# Minibinder variants against a cytochrome c biogenesis ATPase

The starting design was a 77-residue, three-helix minibinder that sat with its second and third helices against its target, the ATPase component of an ABC superfamily cytochrome c biogenesis transporter from Enterobacterales. All structures here were modelled, so every effect on binding is a prediction, not a measurement.

Target sequence: MLSAQQISCHRQNRILFQQLNFTVLPEQILQVEGPNGAGKTTLLRMMAGLLKPDEGDILWQEQPIDKLKEDFTRHLLYLGHKPAVKSLLTPYENLLFYYRMHHKEPEGERIWQALEEVSLIGYEDIPVCQLSAGQQRRANLARLWLSEATLWILDEPFTAIDVAGVNRLTERFHQHAKQGGIILFTSHQAMSGHFGSLKLTGGYE

Starting binder sequence: SREVRRELEKAERYLEMARNGQLSLEEMQKAIGRFFVYAMMQFNVAADDGDEEIERLANEIYDTTVEILAILERLRQ

On helix 2, binder F36 lay against target Y98, M101 and H102, and binder M41 nestled among target A48, L50, L76 and Y78. Further along, binder N44 hydrogen-bonded to the target backbone, while binder D48 and D49 formed salt bridges with target R45. On helix 3, binder Y62, T65, V66 and L69 gathered around target M101. Each mutant below was made from, and compared with, the best binder up to that point, called the template.

1. A47N, on helix 2, ranked about level with the starting design. The alanine had hydrogen-bonded through its backbone to target K82, whereas the asparagine rested against K82 and bonded to the backbone of target P83. Trading one polar contact for another apparently offered no net gain, and A47 stayed.

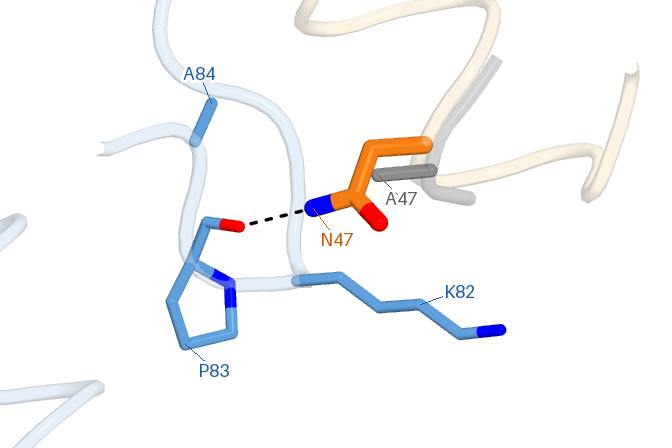
A47N beside target K82, P83 and A84, with the old side chain in gray, the new one in orange and target residues in blue. Dashes in these pictures mark polar contacts in a single prediction; only those that persist from model to model count as bonds in the text.

2. D49N, on helix 2, was predicted to impair binding and was dropped. The aspartate's salt bridge with target R45 became a hydrogen bond from a neutral amide. The two side chains are nearly the same size, so the lost charge attraction is the likely cause.

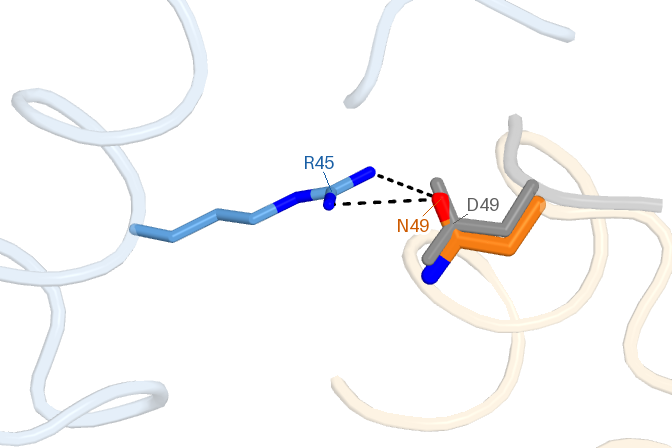
D49N with target R45.

3. F43I left the ranking essentially unchanged. Phenylalanine and isoleucine both leaned on target A84 from helix 2, which suggests that this small nonpolar contact did not require an aromatic ring. The template kept F43.

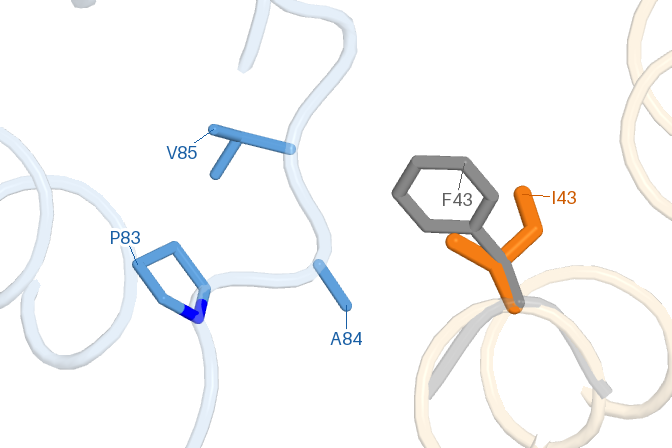
F43I next to target P83, A84 and V85.

4. V37N ranked higher and became the template. In the middle of helix 2, valine had rested against target T73, while asparagine hydrogen-bonded to target H102. Binder F43 also gained contact with target K86. An amide can donate and accept hydrogen bonds, which probably suited these polar neighbors better than valine's hydrocarbon side chain.

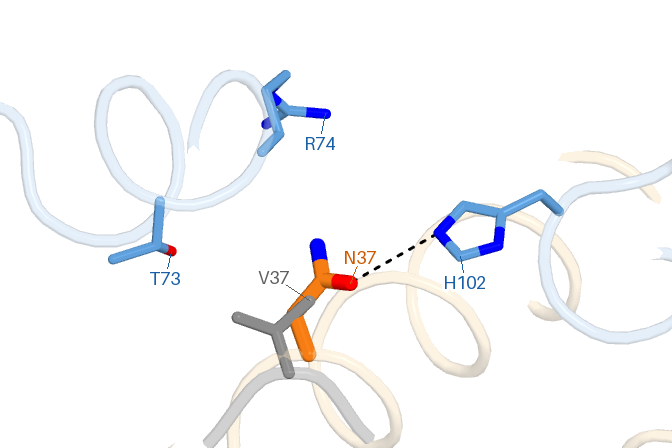
V37N among target T73, R74 and H102.

5. M40F ranked neither better nor worse than the new template and was not kept. On helix 2, methionine had only grazed target A84 and R143, whereas the ring settled against target L79 and R143. Binder Y62 also reached target F97. However, binder Q29 and R76 lost hydrogen bonds to target H103, and binder F43 left target K86, so gains and losses may have cancelled.

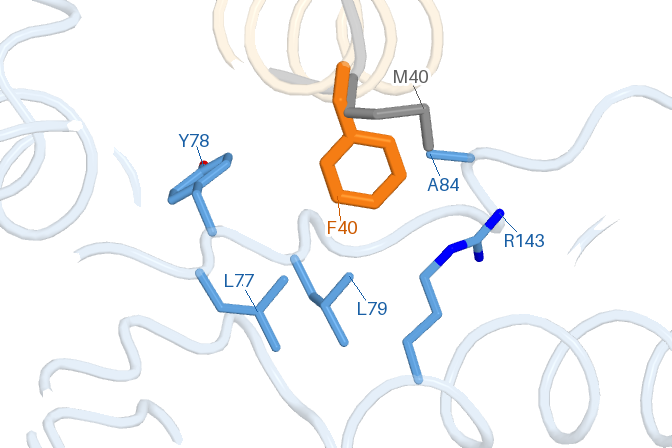
M40F with target L77, Y78, L79, A84 and R143.

6. Y62V, on helix 3, made little difference to the ranking. Tyrosine had lain along target K86, while the shorter valine touched target F97. Binder F36 also met that phenylalanine, and binder M40 met target A84. These nonpolar gains perhaps offset the loss of binder F43 and N59 contacts with target K86, and of the salt bridge from binder D48 to target R45. Y62 remained.

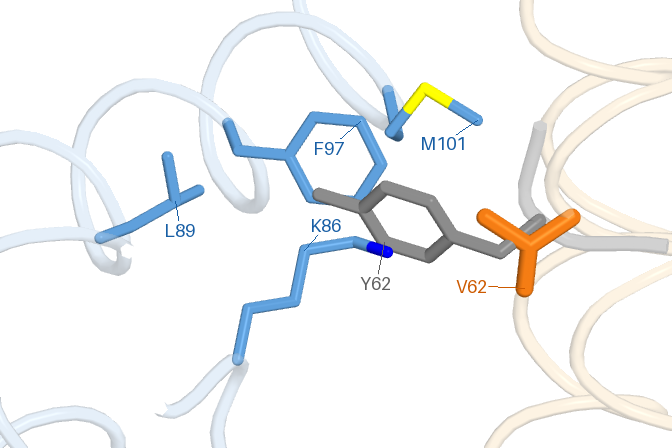
Y62V near target K86, L89, F97 and M101.

7. With F36M, predicted binding was about the same, and F36 was retained. Methionine preserved this helix 2 position's contacts with target M101 and H102, but not Y98. Binder Q29 shifted from target H103 to K104, and binder R76 lost its hydrogen bond to target H103. Meanwhile, binder N37 bonded to the backbone of target T73, and binder M40 met target R143. A flexible hydrophobic chain seemed an adequate substitute for the ring.

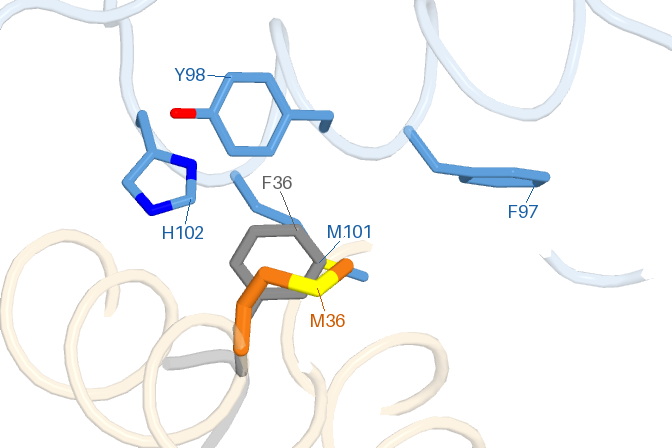
F36M alongside target F97, Y98, M101 and H102.

8. N44D ranked lower and was discarded. From helix 2, asparagine had hydrogen-bonded to the backbone of target Y78 and G80. Aspartate kept only the G80 bond and lost touch with target L79, while binder N37 lost its bond to target H102. A carboxylate cannot donate hydrogen bonds and is costly to remove from water, either of which could explain the decline.

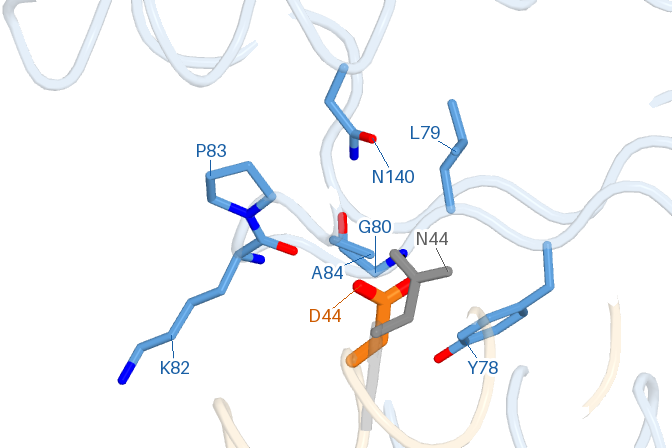
N44D with nearby target residues, including Y78, L79, G80 and A84.

9. N44A was predicted to improve binding by a large margin and was carried forward. Alanine gave up the asparagine's hydrogen bonds to the target backbone and its contacts with target L79, G80 and A84, touching only target Y78. The contacts alone do not explain the gain. Possibly a small, helix-favoring residue fitted here without the cost of burying a polar group, a cost both asparagine and aspartate would pay.

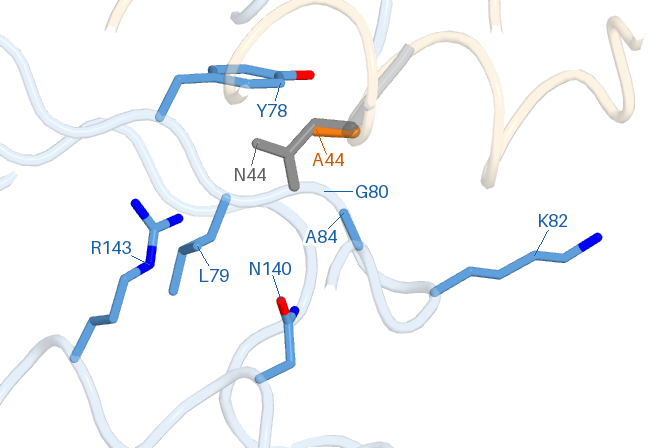
N44A with surrounding target residues, including Y78, L79, G80 and A84.

10. Q42M, on helix 2, was inferior by the score, so Q42 stayed. Glutamine and methionine each merely brushed target L50, and the added hydrophobicity found no new partner. Elsewhere, binder V45 lost contact with target L50, and binder D63 lost a salt bridge with target K86. The penalty may therefore have been indirect.

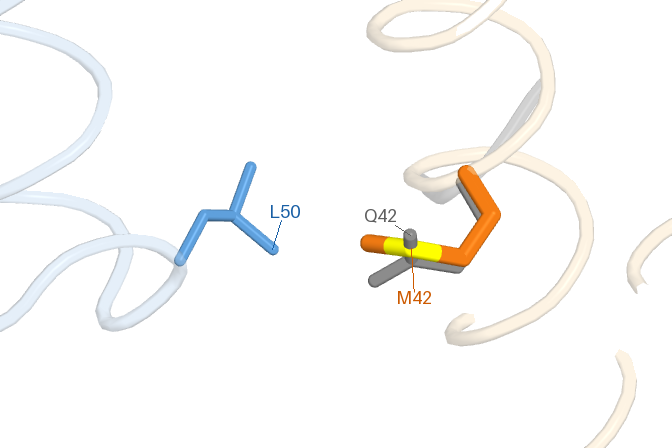
Q42M beside target L50.

11. The R34F mutant was expected to be a stronger binder and became the template. Arginine had formed a salt bridge from helix 2 to target E70, whereas phenylalanine spread across target K69, E70 and T73. Helix 1 also engaged, with salt bridges from binder E3 and E7 to target K69 and from binder K10 to target E70. The ring plausibly covered the carbon-rich parts of these polar target side chains while leaving their charged tips free to pair.

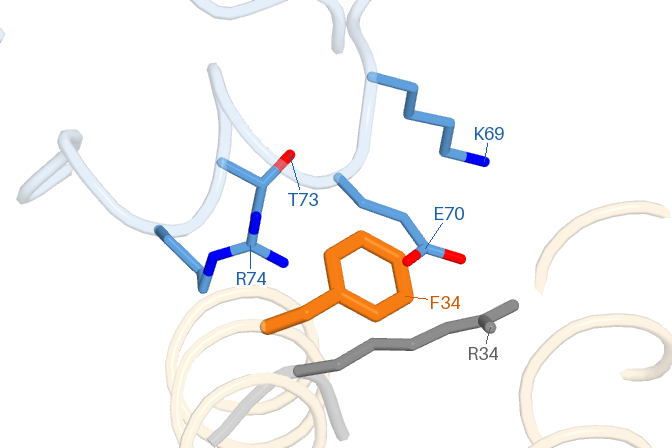
R34F with target K69, E70, T73 and R74.

12. F34Y ranked on a par with the template. Tyrosine covered target K69, E70 and T73 just as phenylalanine had, suggesting that the ring did the work and the hydroxyl added little. F34 was kept.

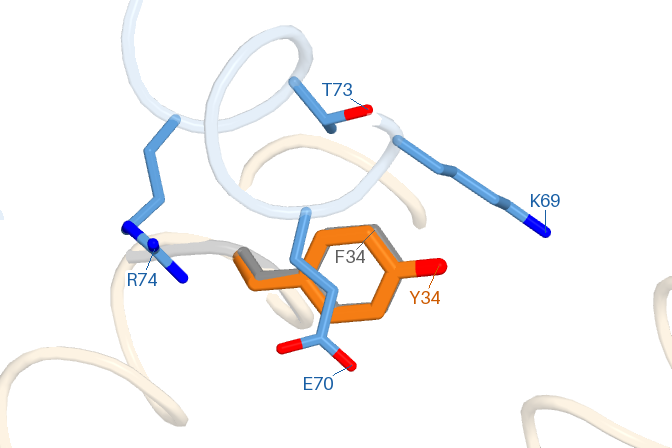
F34Y near target K69, E70, T73 and R74.

13. K30Q, early in helix 2, had no clear effect on predicted binding and was not adopted. Lysine had rested against target R74, and glutamine kept that contact while adding backbone and side-chain hydrogen bonds to it. Such bonds compete with water, which may be why they brought no advantage.

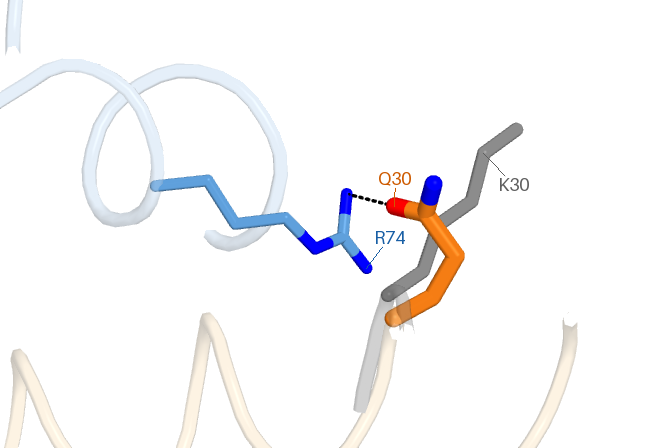
K30Q next to target R74.

14. F34M ranked worse, leaving F34 in place. Methionine touched target E70 but lacked the ring's contacts with target K69 and T73. Binder E3 and E7 lost their salt bridges with target K69, and binder K30 parted from target R74. Taken with the arginine and tyrosine results, this points to a preference for a broad aromatic face over hydrophobicity alone.

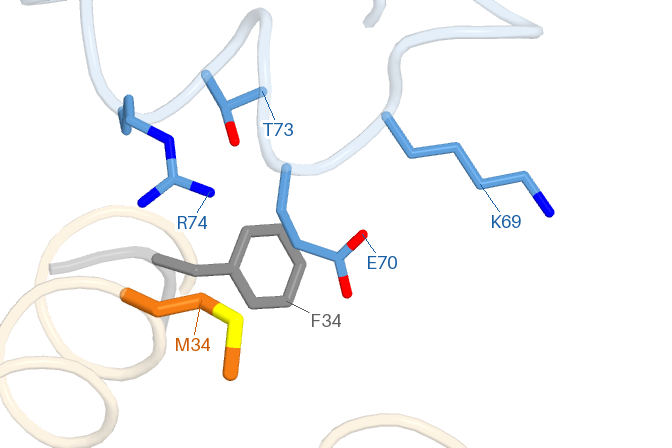
F34M alongside target K69, E70, T73 and R74.

15. E3D, on helix 1, was about equal by the score and was not carried forward. Glutamate had formed a salt bridge with target K69, while the shorter aspartate made no lasting contact with the target. That bridge seemed dispensable, perhaps because binder E7 also paired with the same lysine.

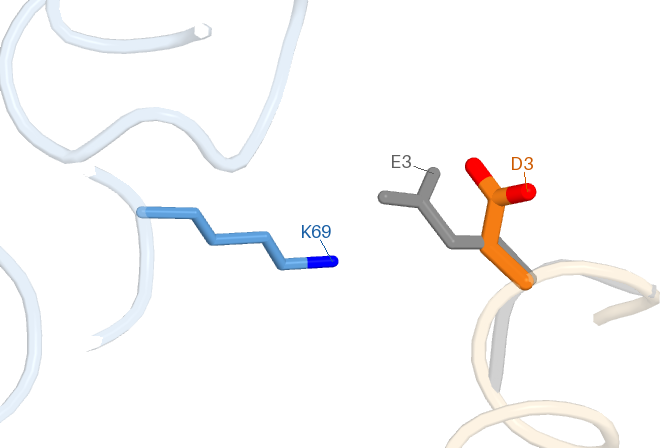
E3D with target K69.

16. Q22E ranked much like the template, which stayed as it was. Neither glutamine nor glutamate at this binder loop position touched the target consistently, so the new charge presumably had little to act on.

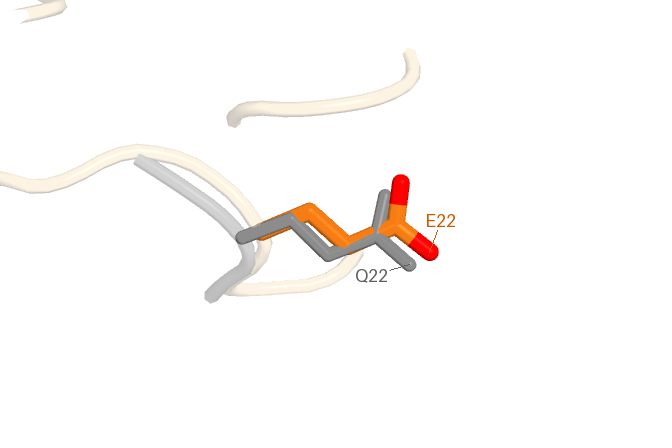
Q22E, with no target residue close enough to be drawn.

The best design overall was mutant 11, which combined V37N, N44A and R34F. It ranked far higher than the starting design, and its interface was predicted with confidence.

Final binder sequence: SREVRRELEKAERYLEMARNGQLSLEEMQKAIGFFFNYAMMQFAVAADDGDEEIERLANEIYDTTVEILAILERLRQ

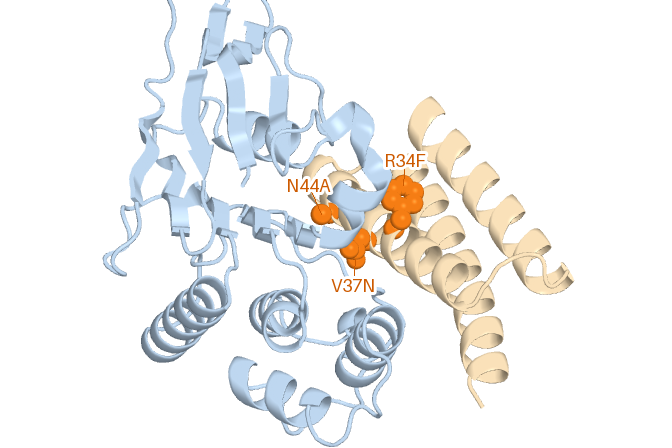
The whole final complex, with the target in pale blue, the binder in pale orange and side chains that differ from the start as orange spheres.

Against this target, the predictions favor an interface carried by binder helix 2. They call for an aromatic ring at position 34 over target K69, E70 and T73, a hydrogen-bonding amide at 37 near target H102, and a negative charge at 49 facing target R45. The largest gain came from a small alanine at binder position 44, against target Y78. Binder positions 36, 40, 43 and 62 each tolerated the hydrophobic alternative tried. Binder M41 in its nonpolar patch, and binder T65, V66 and L69 around target M101, remained in the modelled interface but were never varied.

The predictions argue against asparagine or aspartate at binder position 44, neutralizing 49, methionine at 42, and replacing the ring at 34 with methionine or arginine. Extra hydrogen bonds were not a reliable guide, since those added at 30 changed little and those at 44 were given up for a large predicted gain.